# An antibody Fv against a Caudoviricetes helix-turn-helix protein

The surface this Fv covers, on a helix-turn-helix DNA binding domain protein from Caudoviricetes, is mostly helical, with a short loop at one edge. Arginines lie on one side, acidic residues on the other, and small hydrophobic side chains between them. All structures and binding outcomes here come from computational prediction, not from measurement.

Target: MSTDAARLASLARRDRVITAVEDLLEVGAGLHDVLAAVGRDYGSLRRTLKGAGRLDLMLKLKAMQEADTARLNYALGRQWQA

Starting design: VH: EVQLQESGPSLVKPSQTLSLTCSVTGDSVTDEVWSWIRKFPGNKLEYMGYINVDGSTYYHPSLKSRISITRDTSKNQYYLQLNSVTTEDTATYYCASILGPVWGAGTTVTVSS VL: DIVLTQSPATLSVTPGDSVSLSCRASQSVSKLLHWYQQKSHESPRLLIKYATKLASGIPSRFSGSGSGTDFTLSINSVETEDFGMYFCQQVSGKPETFGGGTKLEIK

Predicted complex (target, then binder):
């Protein structure tokens, strides 16, 4: 694969990841579902979105991650106290 | 744009090993999750397994003893190996990506003596 | 394994009819369900992704609904090109699984 072809393939792949994230957010999927669907961990996906200039999506995922963490801490606190 | 093309034998004898190749263009085989899926006579689909970006694999539990999925980054290909085939392995085999998803055209393999 | 049960197994209709195809999962798959059309000797054609999102290039007469365990593919005013097999696929659990299919055929 030539250098130009490799660059174009990388950009096309990035666009497919972004489209998947957009579709999943549109249908109301949770963060776990987004990560599972794109086959990437949270850190890798965040870097991909940042590199693509999609800070809007990166911030949405960050907010979702923070909300999930808060829910887990609340649930564990109740389970722990019982 | 991503294109997937399966290649390999159309006839394999029972007890032999089925080996198929998926040639990937428009993406790097190391930068995506790549899977194998088969369709049996009678239209039943079975997800066989995948190879992840880091090279780790997942295999359907019913196939785990006989299946291997590997890749070759220099050829931009990934492979299915299914050992000890029987006539029940007769199917159309597809390679597919997780994103999209994108499917190959499929290749029909008959297992017969 | 997450079992997907498609019903009915066969639908016989006249072009112009509207139909609904069911896919029920044995446990929640949230929105992680795809719908495909497959005609003889062809690869599956993605119709609906993530339960409700129409795939690129698919006519608007196709729509999907549902979440969790109950999913529906609807075809408004069936056209002759729509006859064939329809499959659901869950991408939530491992292994990923497919339904047994619904055959849409001309009455």
């Amino acid at each position: 694969m030539s250098t130009d072809a490799a660059r174009l393939a990388s950009l096309a792949r990035r666009d497919r990841v972004i489209t998947a994230v957009e579709d999943l957010l549109e249908v109301g999927a949770g963060l776990h579902d987004v990560l599972a669907a794109v086959g990437r961990d949270y850190g890798s996906l965040r870097r991909t979105l940042k590199g693509a200039g999609r800070l809007d999506l990166m911030l949405k995922l960050k907010a979702m991650q923070e909300a999930d963490t808060a829910r887990l801490n609340y649930a564990l606190g109740r389970q722990w106290q019982a | 744009e991503v294109q997937l093309q399966e290649s390999g034998p159309s006839l394999v004898k029972p007890s032999q090993t089925l080996s198929l190749t998926c040639s990937v263009t428009g993406d790097s085989v190391t930068d995506e999750v790549w899977s194998w899926i088969r369709k049996f006579p009678g239209n039943k689909l079975e997800y066989m397994g995948y190879i992840n970006v880091d090279g780790s694999t997942y295999y359907h539990p019913s196939l785990k003893s006989r299946i291997s999925i590997t890749r070759d980054t220099s050829k931009n290909q990934y492979y299915l190996q299914l050992n000890s085939v029987t006539t029940e392995d007769t199917a159309t085999y597809y390679c597919a990506s997780i994103l999209g998803p994108v499917w190959g055209a499929g290749t029909t393999v008959t297992v017969s003596s | 394994d997450i079992v997907l049960t498609q019903s009915p197994a066969t639908l016989s209709v006249t072009p112009g009819d509207s139909v609904s195809l069911s896919c029920r999962a044995s446990q929640s798959v949230s929105k992680l369900l795809h719908w495909y059309q497959q005609k003889s000797h062809e690869s599956p054609r993605l119709l609906i992704k993530y339960a409700t999102k129409l795939a690129s290039g698919i006519p608007s007469r196709f729509s999907g609904s549902g979440s969790g365990t109950d999913f529906t593919l609807s075809i408004n005013s069936v056209e002759t090109e729509d006859f064939g097999m329809y499959f659901c696929q869950q991408v939530s659990g491992k292994p990923e699984t497919f339904g047994g299919g619904t055959k849409l055929e001309i009455k």

HC and LC mark the binder's heavy and light chains, and numbering is sequential along each chain. Initially, HC D27 and D31 pair with target R13, HC L99 rests on target V17 and V38, and LC Y50 covers target D23, L24 and A37. LC K49 and K53 meet the acidic side. Each step mutates the working design, the best one so far.

## The target loop and the light-chain patch

The first step, HC V53→I, is predicted to strengthen binding. In CDR-H2, valine makes no lasting contact, whereas isoleucine just reaches target R40, so the extra carbon may help. The mutation is carried forward.

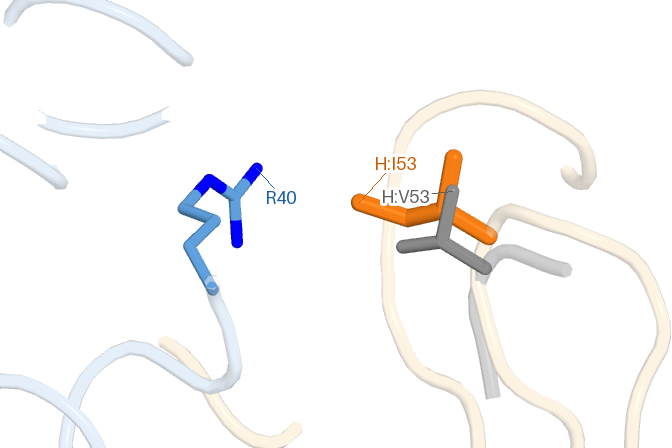
HC V53→I beside target R40, with the old side chain gray, the new one orange and the target residue blue. The close-ups each come from a single predicted structure, whose polar contacts are dashed; the discussion ignores those that don't recur across predictions.

The predicted effect of LC Y50→S/T52→L on binding, judged against the working design, is a large reduction. In CDR-L2, tyrosine covers target D23, L24, V27 and A37, while threonine grazes V27; the mutant cannot be placed reliably. Losing the ring's broad surface is a plausible cause, but the mutations are not separated. Neither is kept.

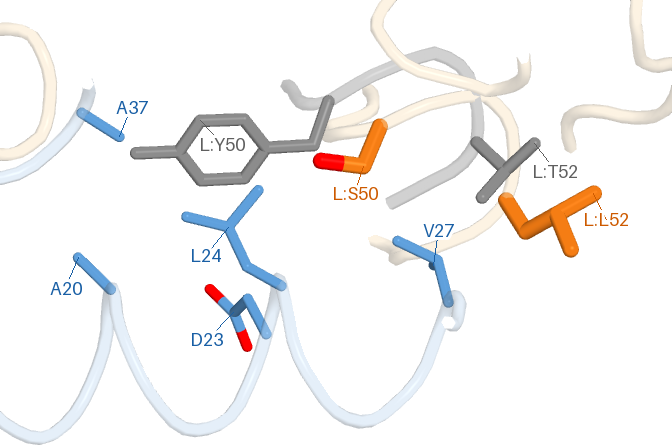
LC Y50→S/T52→L with target A20, D23, L24, V27 and A37.

The HC V33→H/LC Y50→M variant is expected to be far less able to bind. It replaces both that tyrosine and a CDR-H1 valine skimming target G39, and again no dependable complex emerges. Flexible methionine may substitute poorly for the ring, or histidine may fit badly. Both are dropped.

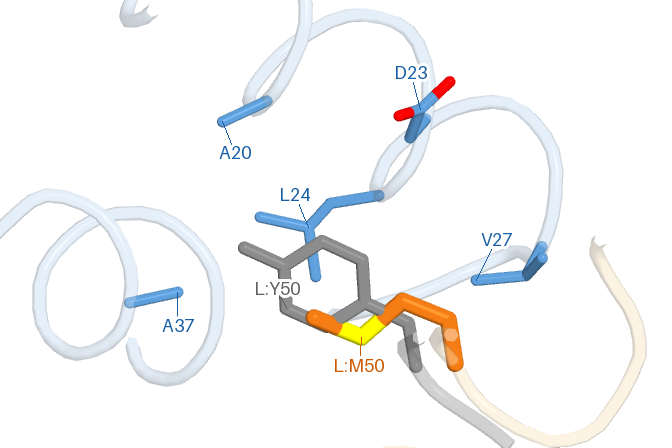
LC Y50→M with target A20, D23, L24, V27 and A37.

## CDR-H1 and the rim

HC D31→T is predicted to make binding neither stronger nor weaker. Threonine still lies against target R13, but gives up aspartate's salt bridge to it and the backbone hydrogen bond with target R40. HC E32 also loses its bridge to R40. These polar links may gain little over contact with water. Aspartate stays in the working design.

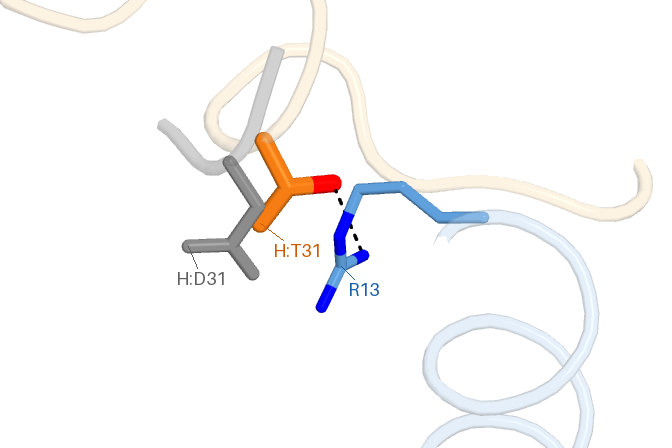
HC D31→T beside target R13.

Against the working design, the modelled effect of LC E96→N is neutral. Neither side chain at this CDR-L3 position holds a contact with the target, which probably explains why removing the charge matters so little. Glutamate is retained.

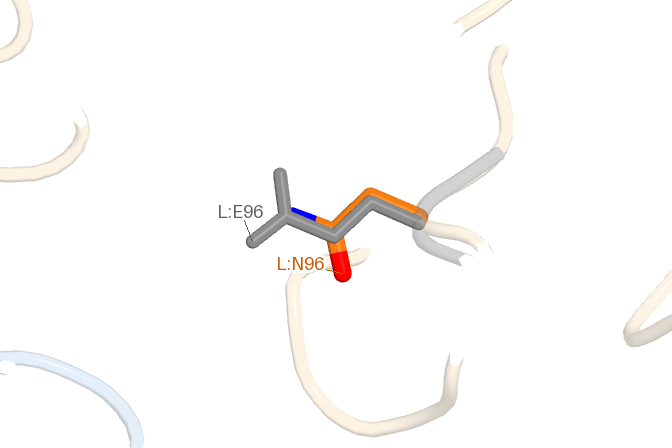
LC E96→N, with no target residue near enough to draw.

HC V33→Q is predicted to leave the Fv better able to bind. Glutamine brings a longer, polar side chain to the target loop, yet it only brushes G39, as valine does, so the contacts do not explain the gain. It joins the working design.

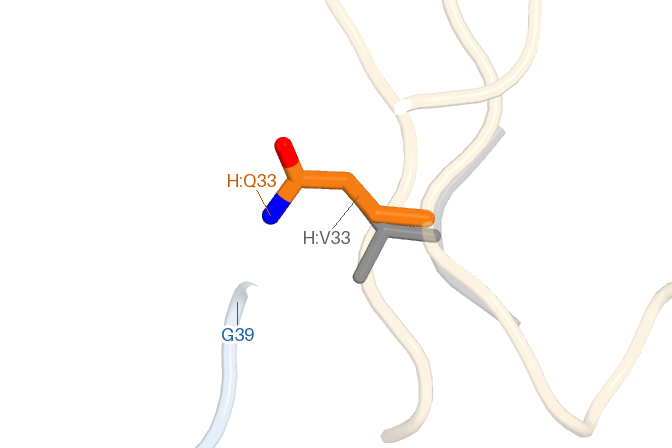
HC V33→Q beside target G39.

The expected result of LC L32→I is essentially unchanged binding. Both isomers rest against target D33 from CDR-L1, as suits a conservative swap. Elsewhere, HC V2 loses contact with target R16 at no evident cost. Leucine stays.

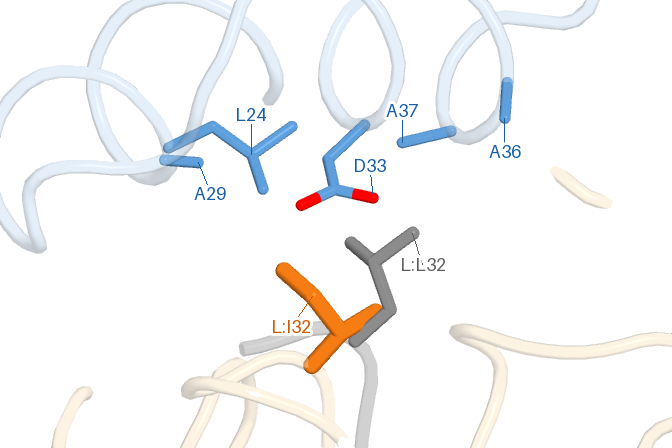
LC L32→I with target L24, A29, D33, A36 and A37.

## CDR-L2 and CDR-H3 on the helices

The computed effect of LC Y50→L/K53→I, relative to the working design, is an improvement in binding. Leucine keeps tyrosine's contacts with target D23, L24 and V27, though not A37. Isoleucine gives up lysine's salt bridges to target D23 and E26, and lies against both residues and V27. Despite its acids, this patch seems to suit aliphatic packing. The credit belongs to the pair, and both are carried forward.

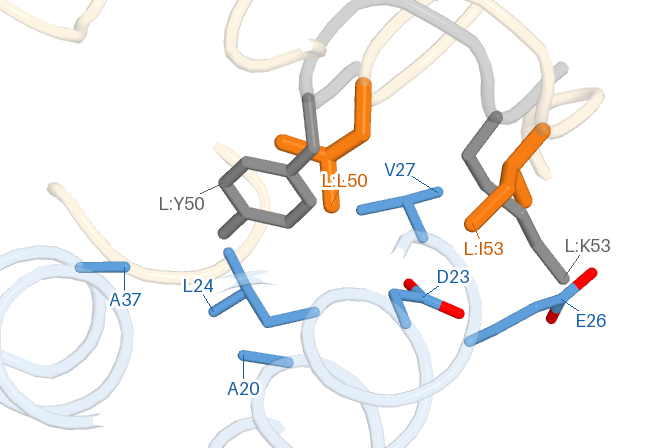
LC Y50→L/K53→I with target A20, D23, L24, E26, V27 and A37.

The HC L99→F/LC L50→Y variant is expected to bind less well. In CDR-H3, phenylalanine adds target A20 to leucine's contacts with R16, V17 and V38, while tyrosine touches the same residues as LC L50. HC E32 switches its salt bridge from target R16 to R40, and HC D31 loses its backbone hydrogen bond with R40. The bulkier pair may shift how the Fv sits, and is discarded.

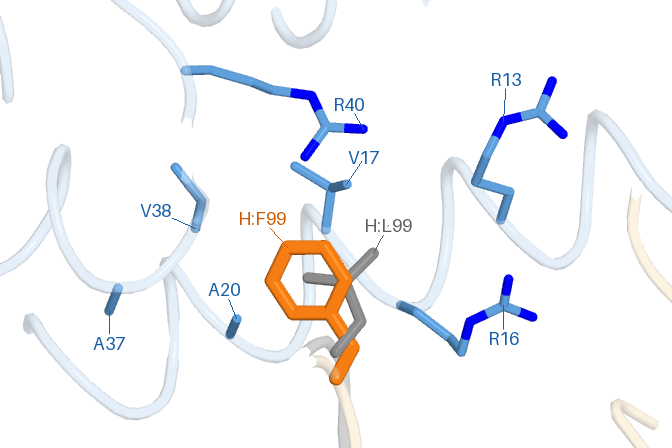
HC L99→F among target residues including R16, V17, A20 and V38.

HC I98→N/LC I53→F is predicted to weaken binding greatly. Asparagine in CDR-H3 trades packing against target A37 for a hydrogen bond to its backbone, and phenylalanine keeps the contacts with target D23, E26 and V27. Stripping water from the amide or accommodating the ring could be costly, but the contacts do not settle it. Neither is kept.

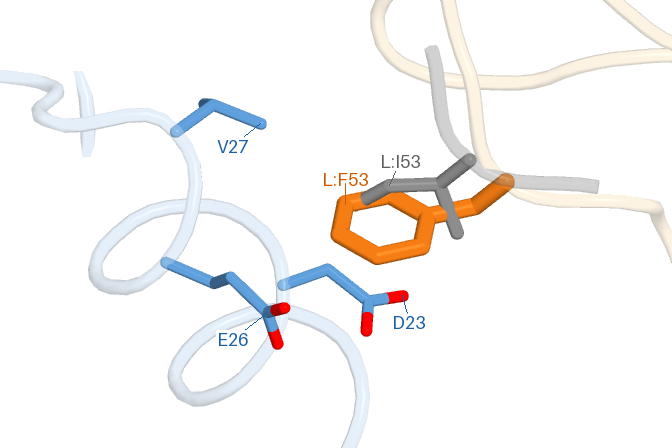
LC I53→F with target D23, E26 and V27.

Judged against the working design, HC I98→F gives a predicted reduction in binding. Isoleucine sits against target A37, whereas the ring only grazes it, suggesting a poorer fit that new packing of HC Q33 against target G39 does not offset. The mutation is dropped.

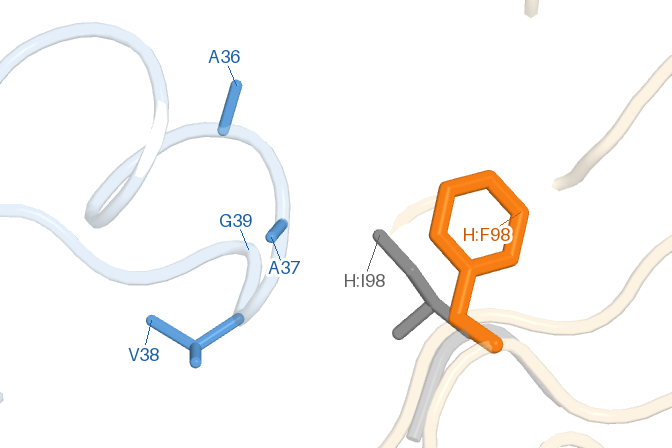
HC I98→F with target A36, A37, V38 and G39.

LC L50→F is modelled as leaving the Fv less able to bind. Both side chains touch target D23, L24 and V27, so the difference may be shape, with branched leucine fitting better than a flat ring. Leucine remains.

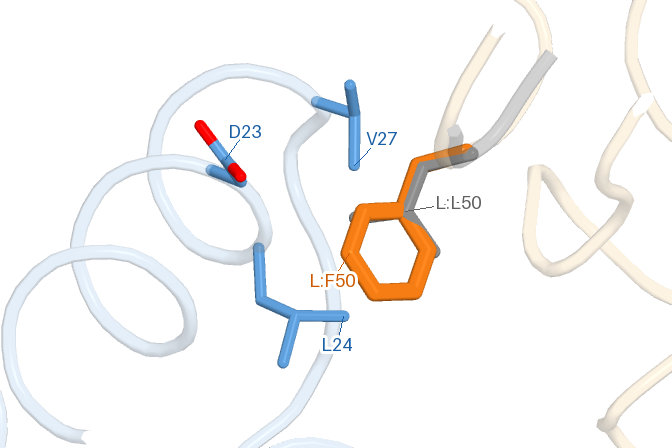
LC L50→F with target D23, L24 and V27.

## Around target A37 and R40

With HC I53→A/LC L50→Y, predicted binding gets much weaker. HC I53 by now rests against target R40, which alanine cannot reach, and the HC D31 backbone hydrogen bond to R40 also disappears. Tyrosine regains target A37 and LC S30 hydrogen-bonds to target D33, apparently without compensating. Either mutation could contribute, and both are dropped.

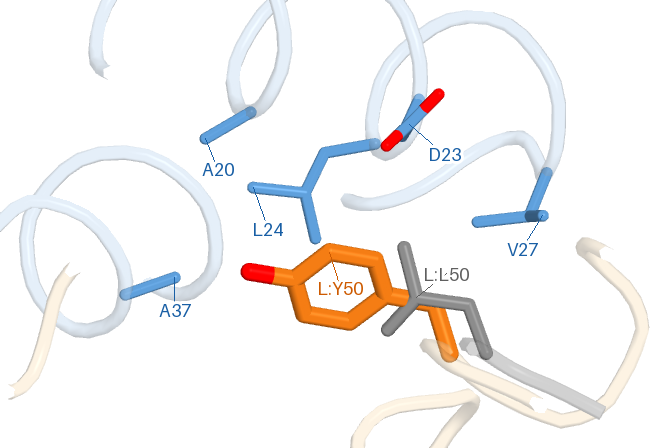
LC L50→Y with target A20, D23, L24, V27 and A37.

The predicted effect of HC I98→D/LC L50→Y, against the working design, is a large reduction in binding. Aspartate loses isoleucine's contact with target A37, while tyrosine adds nothing to leucine's contacts. A carboxylate may be unwelcome near the backbone carbonyls at this helix end, though the ring may share the blame. The working design is unchanged.

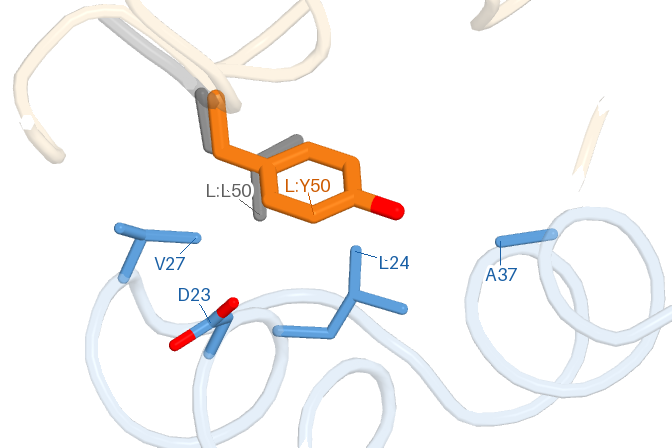
LC L50→Y with target D23, L24, V27 and A37.

The HC D31→Q/I98→K variant is expected to bind better. Glutamine loses the salt bridge to target R13 but keeps the packing there and the backbone hydrogen bond with R40. Lysine leaves target A37 and finds no stable partner. The gain may be indirect: HC E32 now lies against target R13 and pairs with R40 instead of R16, while HC Q33 hydrogen-bonds to the target G39 backbone. Both mutations are kept, with neither earning the credit alone.

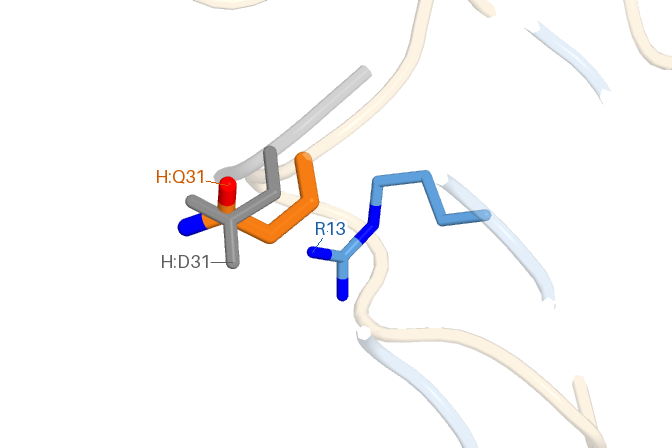
HC D31→Q beside target R13.

## The whole interface

The best design carries HC D31→Q/V33→Q/V53→I/I98→K and LC Y50→L/K53→I. Its interface is confidently modelled, and it is predicted to bind far better than the start.

Final design: VH: EVQLQESGPSLVKPSQTLSLTCSVTGDSVTQEQWSWIRKFPGNKLEYMGYINIDGSTYYHPSLKSRISITRDTSKNQYYLQLNSVTTEDTATYYCASKLGPVWGAGTTVTVSS VL: DIVLTQSPATLSVTPGDSVSLSCRASQSVSKLLHWYQQKSHESPRLLIKLATILASGIPSRFSGSGSGTDFTLSINSVETEDFGMYFCQQVSGKPETFGGGTKLEIK

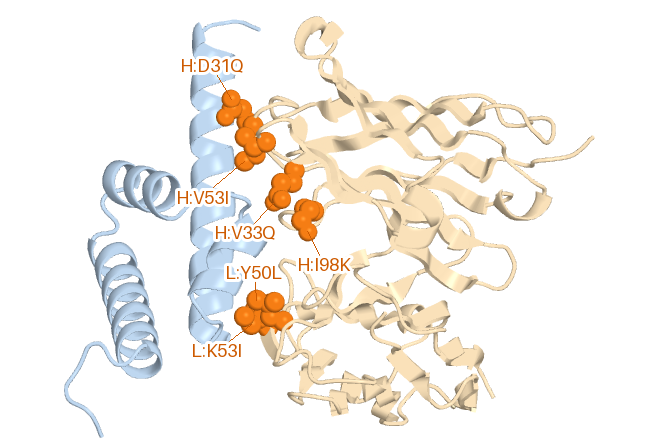
The final complex, with the target pale blue, the binder pale orange and side chains that differ from the start as orange spheres.

The predictions favor branched aliphatic side chains on the target's helices: LC L50 and I53 over D23, L24, E26 and V27, and HC L99 against R16, V17 and V38. Complementary charges flank them, with LC K49 at target D23, HC D27 at R13 and R16, and HC E32 at R40. At the target loop, they favor HC I53 reaching R40 and HC Q33 beside G39. HC 31 need not be acidic, and lysine suits HC 98, at least alongside HC Q31.

They disfavor phenylalanine at LC 50 or HC 98. With less certainty, because these mutations come in pairs, they also argue against serine, methionine or a return to tyrosine at LC 50, rings at LC 53 or HC 99, alanine at HC 53, and aspartate or asparagine at HC 98.